Researcher: What surface does this nanobody cover on its target, bacterial NADH-quinone oxidoreductase subunit I?

The target sequence: MAKVTINENRCKGCKLCISVCPKKIIIVQDKLNSKGFHPVGISDMEKCIGCAFCAMMCPDCVIEVEK

The starting nanobody: EVQLVESGGGLVQPGRSLTLSCAASGFTDDDNAMGWYRQAPGKQRELVAAIFRSVIIYADSVKGRFTISRDNAKNSIYLQMNSLRPEDTALYYCAAEVHEDRRLRFYWGQGTQVTVSS

Co-folded model of the target and the binder:
Amino acid sequence: MAKVTINENRCKGCKLCISVCPKKIIIVQDKLNSKGFHPVGISDMEKCIGCAFCAMMCPDCVIEVEK
Amino acid sequence: EVQLVESGGGLVQPGRSLTLSCAASGFTDDDNAMGWYRQAPGKQRELVAAIFRSVIIYADSVKGRFTISRDNAKNSIYLQMNSLRPEDTALYYCAAEVHEDRRLRFYWGQGTQVTVSS
Repeated sequence: MAKVTINENRCKGCKLCISVCPKKIIIVQDKLNSKGFHPVGISDMEKCIGCAFCAMMCPDCVIEVEK
Repeated sequence: EVQLVESGGGLVQPGRSLTLSCAASGFTDDDNAMGWYRQAPGKQRELVAAIFRSVIIYADSVKGRFTISRDNAKNSIYLQMNSLRPEDTALYYCAAEVHEDRRLRFYWGQGTQVTVSS
């Protein structure tokens, strides 16, 4: 099962990763991080296929993908 | 070591086509995503297209005009660029993600210049 880890404290909530997820499992979270942004999170990890497109898109390099 | 070598760039007139190629070597595992990025002078590098297994994504600005494909036997990806526009002018990079020591590493080629101009 693939696993996506997001460094929420470094995420600026730009939402670019949402547009590239083929399973559409990336969401903007309601909480604020330490920098005042709404970080993204994963709504359904079981649907992740491990493509890492989200990590490729992220300009802040806050996403890691494990297979 | 992982190496990515792009080719196929050039100067073309608007409305014409080009095919970019990227040859990859040095992978220990071929279950990885590869893709094309581009960077115009003074702008941020942007993802153009990516492929992982049978899943393909494109940037909105190139949908319907560009096609990414992959030849696993040759460890290569291609970008067919049709209906080229001046705003497609950029240095095009091949990129690959590789999982090493359970962590994601990104590798980049040196880039191939595409210039669309009358």

Modeller: It covers a mostly hydrophobic patch of helices and loops, bordered by a charged strand at the target's C-terminus. Every structure and binding outcome here is computed from a modelled interface, not measured. Numbering is sequential along each chain, with no antibody scheme.

The binder's CDR2 lies over target V20, P22, I49 and F53, while its framework meets target M56 and M57. CDR3 reaches from target A52 to the strand, where D31 of CDR1 forms a salt bridge with target K67. I call the best design at each point the template.

Researcher: Tell me what A33S+F52Y does to affinity for the target.

Modeller: It raises predicted affinity, and this mutant becomes the template. Binder A33 rests against target F53, whereas serine hydrogen-bonds to the backbone of target C51. Tyrosine keeps the ring's contacts with target I49, G50, C51 and F53 and adds a hydrogen bond to K67. Either new hydroxyl could contribute.

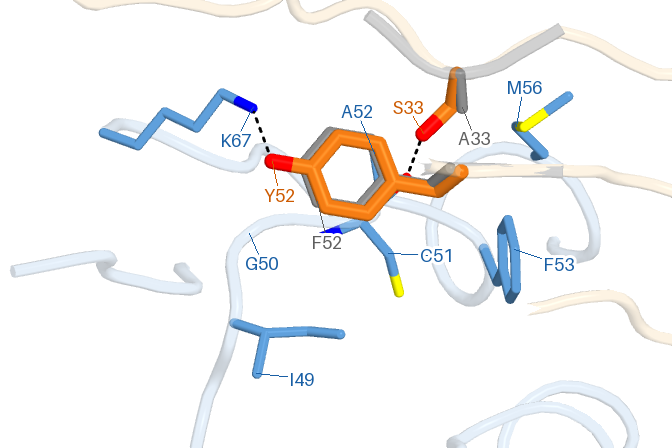
A33S and F52Y near target I49, C51, F53 and K67, with old side chains gray, new ones orange and target residues blue. Each close-up shows one of several predicted models, with close polar atoms joined by dashes; the text counts only contacts that most of the models share.

Researcher: If we make Y52F+I57V, do we lose affinity?

Modeller: No, predicted affinity is kept, and the template stays. Phenylalanine gives up the hydrogen bond to target K67 but covers the same surface. Valine at 57 still meets target F53 and trades V20 for P22. The tyrosine hydroxyl therefore looks dispensable, at least in this pairing.

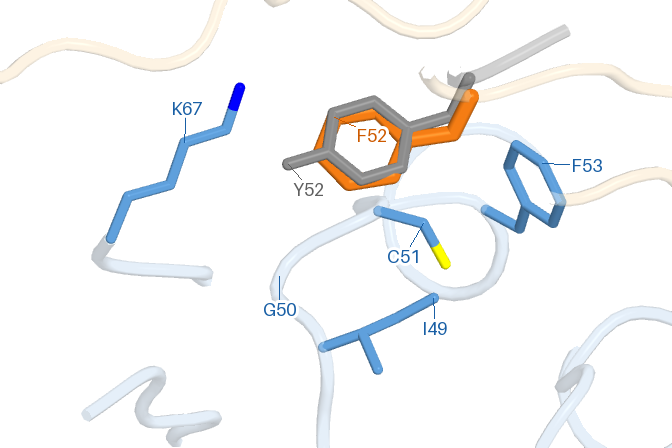
Y52F beside target I49, G50, C51, F53 and K67.

Researcher: Does Y52R+R102T impair binding to the target?

Modeller: Yes, predicted binding is severely impaired. In the template, Y52 covers the target's I49 to F53 stretch, while R102 only grazes target E66 and K67. The mutant cannot be placed reliably, so its contacts are unknown. I suspect the exchange of a ring for a positive charge near target K67, but the replacements are not separated.

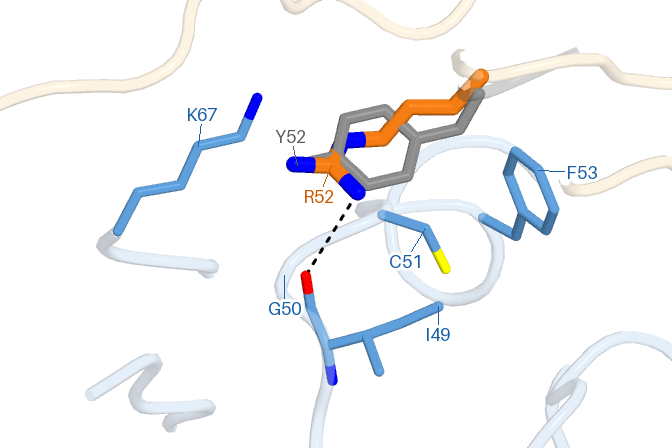
Y52R with target I49, F53 and K67.

Researcher: Identify the impact of H99E on binding strength.

Modeller: Computed binding strength is essentially unaffected, so histidine stays. Binder H99 lies against target K67, but glutamate hardly reaches that lysine and forms no salt bridge. Elsewhere, binder Y52 loses its hydrogen bond to K67, while binder L47 and L104 gain contact with target M56 and K67, respectively. These shifts may offset one another.

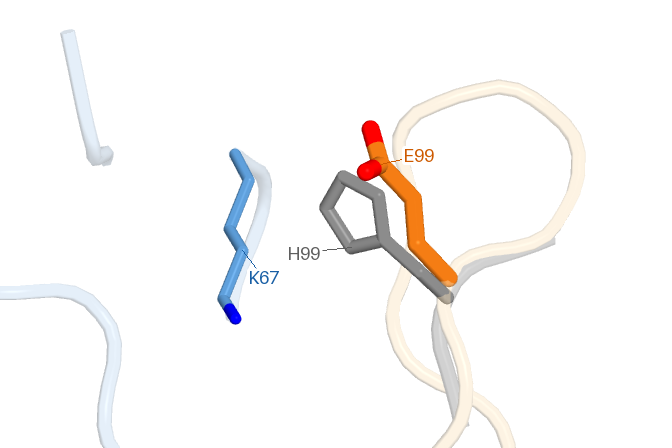
H99E next to target K67.

Researcher: Classify G35Y+Y52L as affinity-enhancing, affinity-reducing or neutral.

Modeller: Strongly affinity-reducing in the prediction, with no trustworthy arrangement of the complex. Binder G35 just brushes target M56, and a tyrosine there may lack room. Leucine at 52 remains hydrophobic but removes the flat ring lying on target I49, G50, C51 and F53. Either change could be responsible.

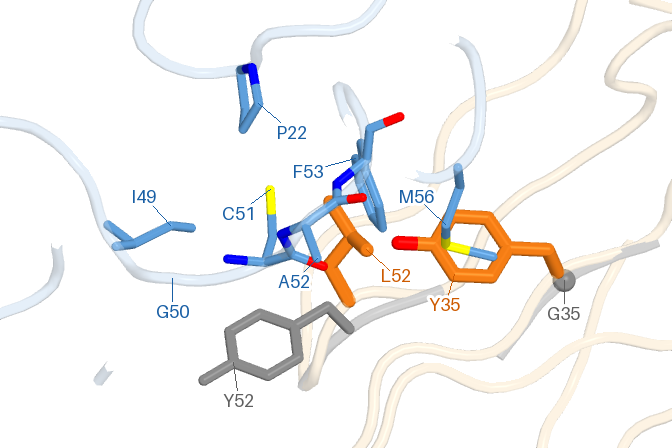
G35Y and Y52L laid onto the earlier design's pose, near target I49, C51, F53 and M56.

Researcher: What does Y52D alone do to affinity?

Modeller: It lowers predicted affinity, and here position 52 alone is responsible. The new contacts are uncertain, but aspartate is short and costly to strip of water, so it probably cannot replace a ring against target I49 and F53, even with K67 nearby.

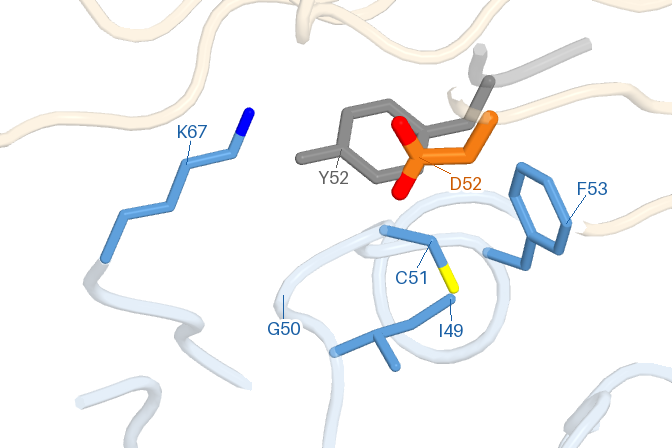
Y52D among target I49, C51, F53 and K67.

Researcher: Do we lose affinity with H99E+R102Y?

Modeller: No, modelled affinity holds, and the template is unchanged. Glutamate again loosens the contact with target K67. Binder R102 skims target E66 and K67, and tyrosine skims only E66. Neither side chain at 102 engages much, which may explain the tolerance.

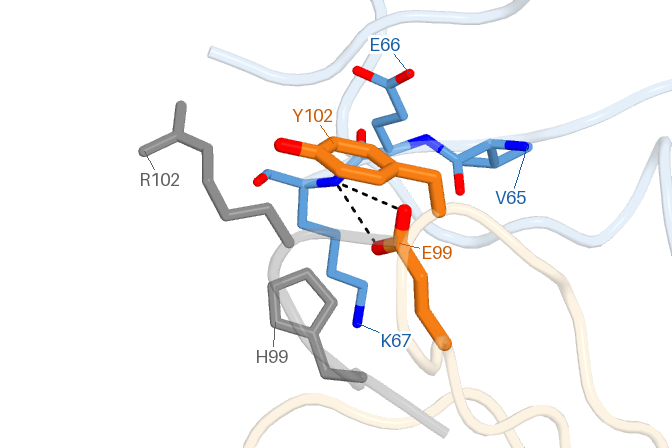
H99E and R102Y along target V65, E66 and K67.

Researcher: Does V55T+I57D impair binding?

Modeller: Yes, binding is predicted to suffer. Binder V55 sits against target P22, and I57 against target V20 and F53. The mutant has no dependable structure, but both replacements bring polar groups to a nonpolar patch. The aspartate's charge seems the larger liability, though this pair cannot establish that.

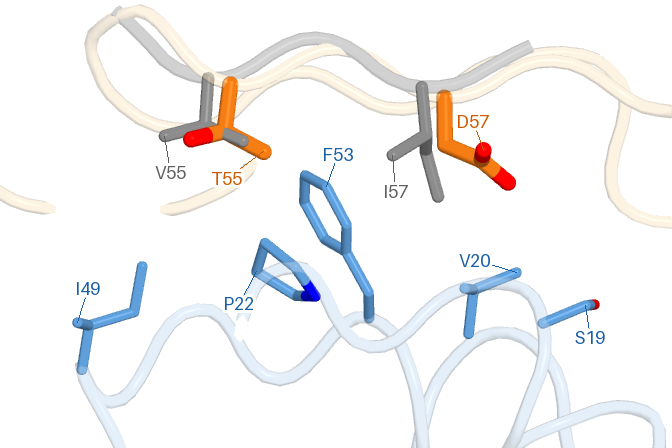
V55T and I57D near target V20, P22 and F53.

Researcher: How does Y52E+H99Y affect binding strength?

Modeller: Predicted binding strength decreases sharply, and the mutant's position on the target is unresolved. Glutamate removes the ring covering target I49 and F53, while tyrosine replaces the histidine beside target K67. The result for Y52D makes position 52 the likelier cause.

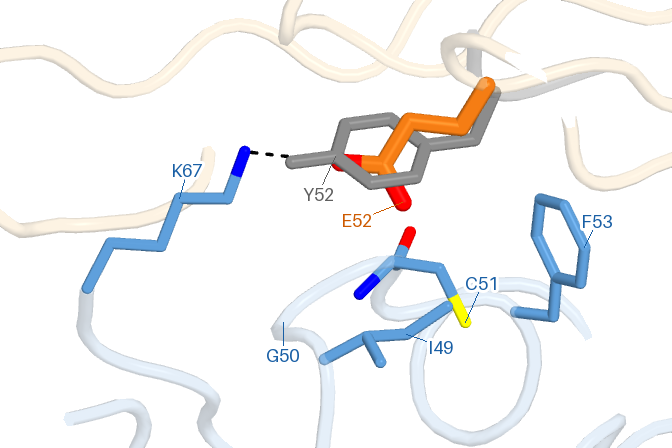
Y52E facing target I49, F53 and K67.

Researcher: Is S33Y+I57V affinity-enhancing, affinity-reducing or neutral?

Modeller: Markedly affinity-reducing, as computed, with no reliable contacts to inspect. Binder S33 is close enough to hydrogen-bond to the backbone of target C51, so a bulky tyrosine probably crowds that loop. I57V shortens a side chain touching target V20 and F53, but it is tolerated alongside Y52F, which points toward S33Y.

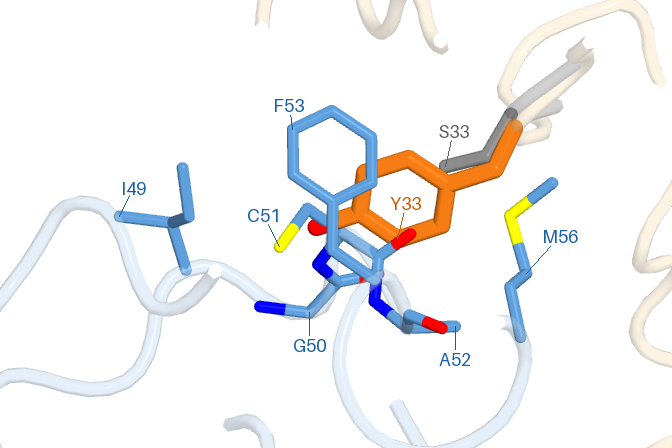
S33Y laid onto the earlier design's pose, beside target C51, A52, F53 and M56.

Researcher: Tell me what H99Y by itself does to affinity.

Modeller: It leaves predicted affinity about the same and is not carried forward. Histidine contacts target K67, whereas tyrosine spreads across V65, E66 and K67 and hydrogen-bonds to the backbone of target G50. The contacts do not explain why this brings no gain. The result does strengthen the case against Y52E in the earlier pair.

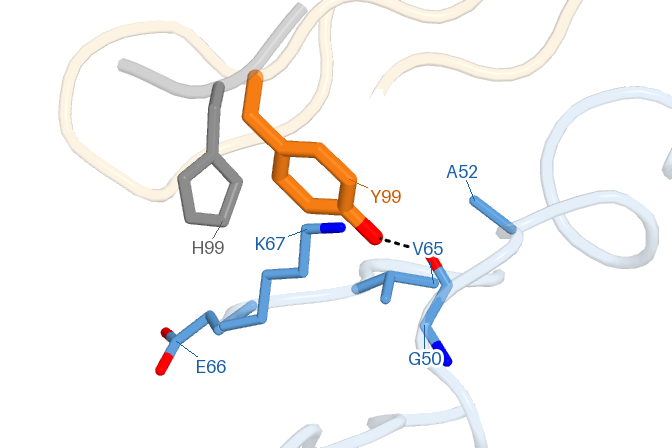
H99Y with target G50, V65, E66 and K67.

Researcher: If we make H99D, does affinity fall?

Modeller: No, it is expected to hold, and the template keeps histidine. Like glutamate, aspartate retains only a glancing contact with target K67, and binder L104 picks up contact with that lysine. An opposite charge nearby does not guarantee a salt bridge.

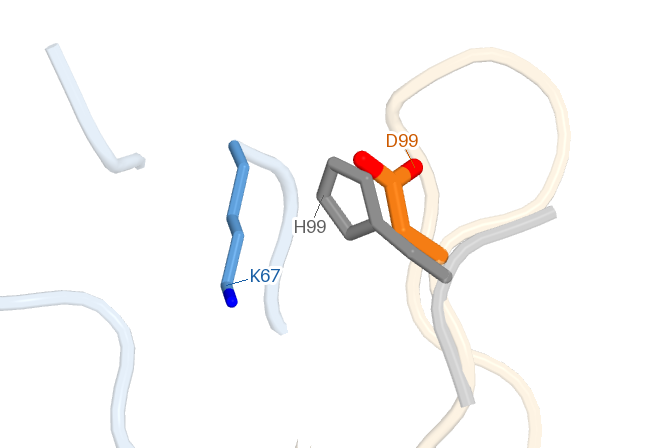
H99D beside target K67.

Researcher: Does V55I+H99L impair binding?

Modeller: No, it greatly improves predicted binding, and this mutant becomes the template. Isoleucine at 55 keeps valine's contact with target P22 and also reaches F53. Leucine, like histidine, lies against target K67, perhaps suiting the lysine's hydrocarbon stem. Binder L47 gains target M56 and binder L104 gains K67, while Y52 loses target G50. A better hydrophobic fit is plausible, but neither replacement can take the credit alone.

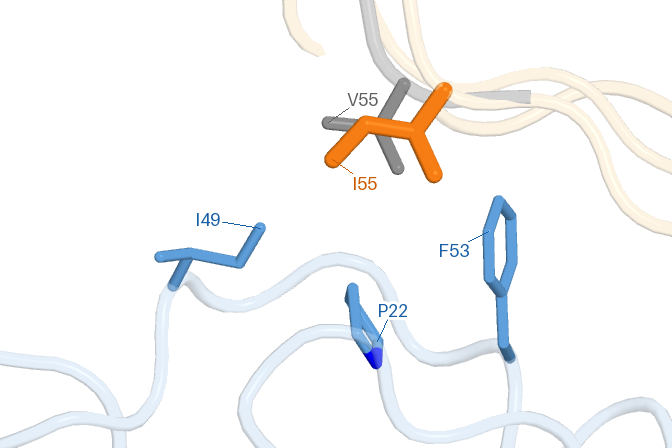
V55I near target P22, I49 and F53.

Researcher: Identify the impact of E97L on binding strength.

Modeller: Predicted binding strength increases greatly, and L97 joins the template. Both glutamate and leucine touch target A52 and M56, so the partners stay the same while the chemistry changes. Those nonpolar side chains offer a carboxylate nothing in return for its lost water. Leucine probably covers them without that penalty.

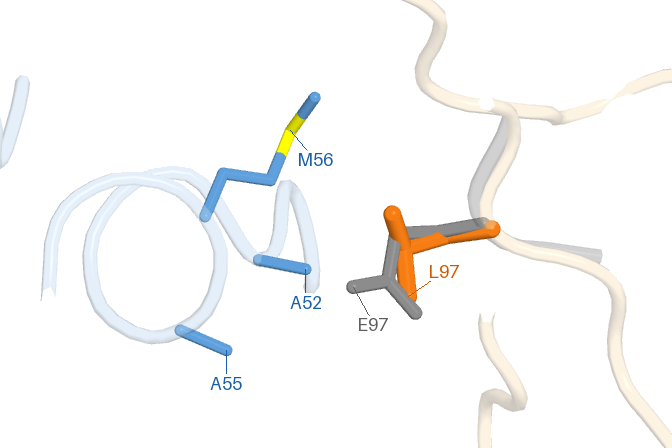
E97L against target A52, A55 and M56.

Researcher: How would you classify R103K for affinity?

Modeller: Neutral in the prediction, so arginine stays. Binder R103 forms salt bridges with target E64 and E66. Lysine keeps the bridge to E64 and still touches E66, apparently making an adequate substitute beside this acidic pair.

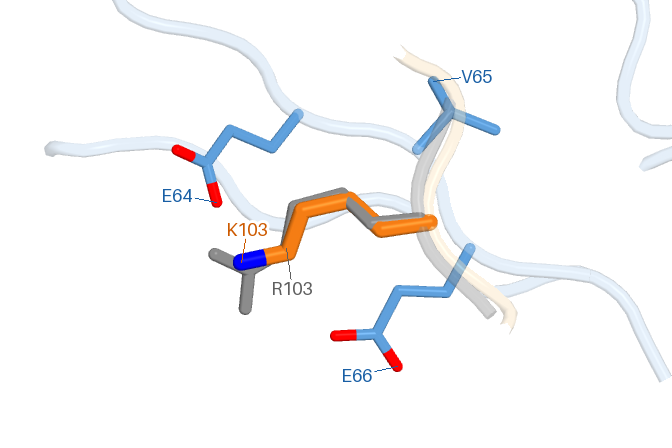
R103K along target E64, V65 and E66.

Researcher: What does Y52V do to affinity?

Modeller: It lowers computed affinity steeply. In the current template, Y52 rests on target I49, C51 and F53 and hydrogen-bonds to the I49 backbone. The valine mutant has no convincing placement. I infer that hydrophobicity is not enough here, and that a short, branched side chain cannot span what the ring covers.

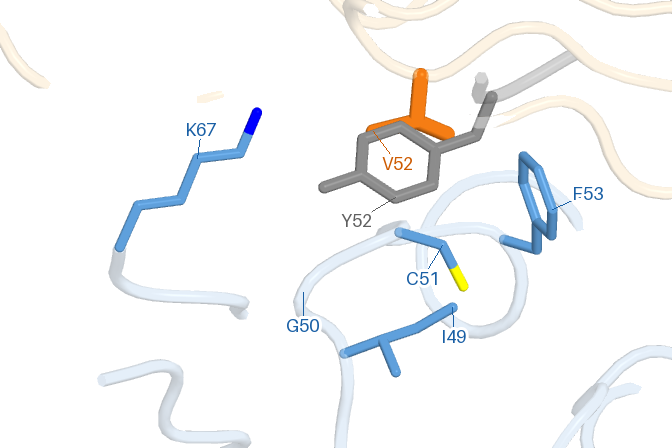
Y52V beside target I49, C51 and F53.

Researcher: If we make Y52M+I57G, do we lose affinity?

Modeller: Yes, predicted affinity falls. Methionine retains target C51 and F53 but loses I49, hydrogen bond included. Glycine gives up target V20 and scarcely meets F53. Further away, binder D31 loses its salt bridge to target K67, L97 its contact with target A52, and L104 its backbone hydrogen bond to target V65. Thinning CDR2 may loosen the wider interface, though each replacement's share is unknown.

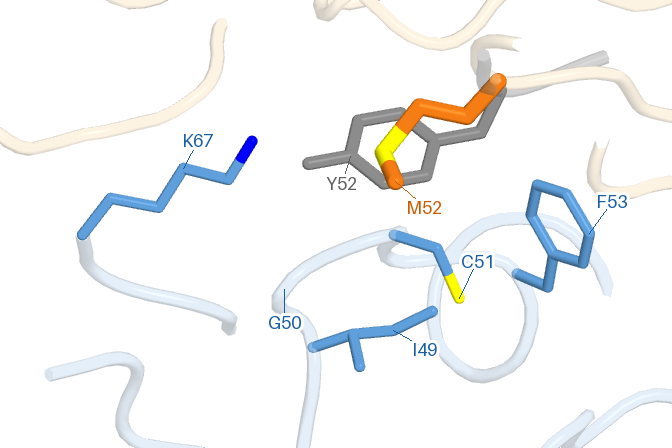
Y52M with target I49, C51, F53 and K67.

Researcher: Does S33N impair binding?

Modeller: Yes, modelled binding is impaired, although asparagine keeps the hydrogen bond to the backbone of target C51. Binder Y52 switches its hydrogen bond from target I49 to K67, D31 loses its backbone hydrogen bond to K67, and L97 leaves target A52. The larger side chain seems to keep its own bond at its neighbours' expense.

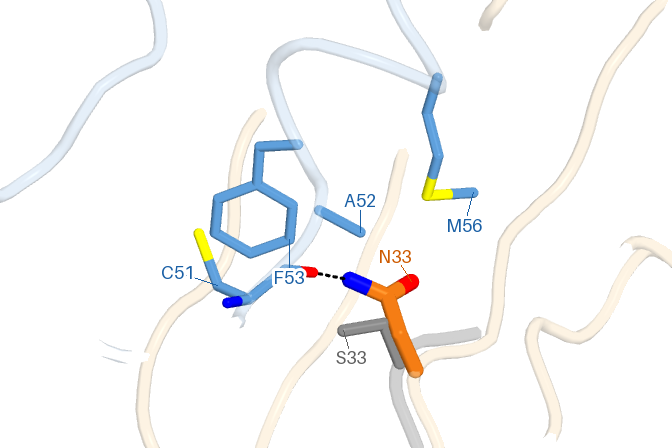
S33N near target C51, A52, F53 and M56.

Researcher: Classify Y52W as affinity-enhancing, affinity-reducing or neutral.

Modeller: Neutral, as predicted from the modelled complex, and tyrosine stays. Tryptophan covers target I49, C51 and F53 without tyrosine's hydrogen bond to I49, and binder D31 loses its backbone hydrogen bond to target K67. As with phenylalanine, the aromatic face appears to matter more than the hydroxyl.

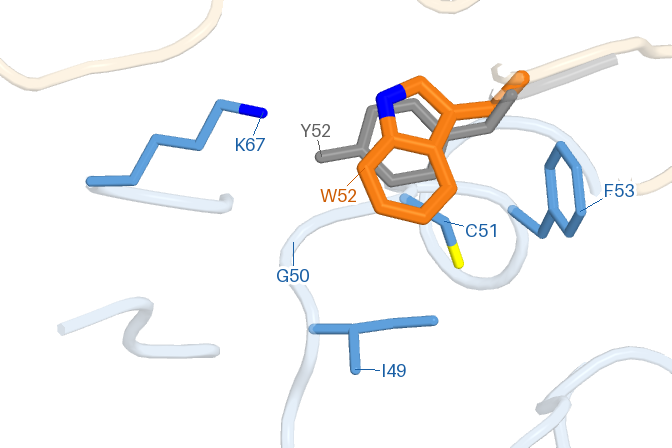
Y52W against target I49, C51 and F53.

Researcher: Which design ranks best overall?

Modeller: The one carrying A33S+F52Y+V55I+E97L+H99L. Its predicted binding is far better than the starting nanobody's, and its interface is modelled with confidence.

Its sequence: EVQLVESGGGLVQPGRSLTLSCAASGFTDDDNSMGWYRQAPGKQRELVAAIYRSIIIYADSVKGRFTISRDNAKNSIYLQMNSLRPEDTALYYCAALVLEDRRLRFYWGQGTQVTVSS

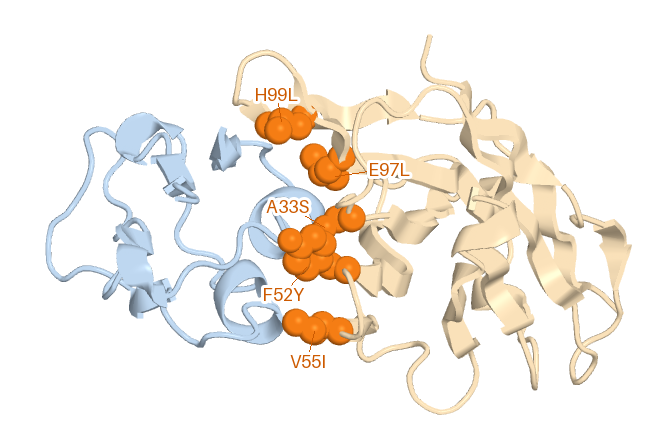
The whole final complex, with the target pale blue, the binder pale orange and side chains that differ from the start as orange spheres.

Researcher: What does this target want from a binder?

Modeller: The predictions favor nonpolar cover over target A52, F53 and M56 and their neighbours. On the binder, that means an aromatic ring at 52, leucine rather than glutamate at 97, and branched hydrophobic side chains at 55 and 57, facing target P22 and V20. Isoleucine at 55 is favored together with leucine at 99, a position that otherwise tolerates varied chemistry. Position 33 suits a small residue such as serine that can bond to the backbone of target C51.

Binder Y37, L47, A50 and F106 surround target M56, though no mutant tests them. At the edge, binder D31 pairs with target K67 and a positive side chain at 103 with target E64, while the CDR3 backbone hydrogen-bonds along the same strand.

The predictions argue against charged or short aliphatic side chains at 52 and against enlarging 33. On the weaker evidence of paired replacements, they also disfavor bulk at 35, polar groups at 55 and 57, and glycine at 57.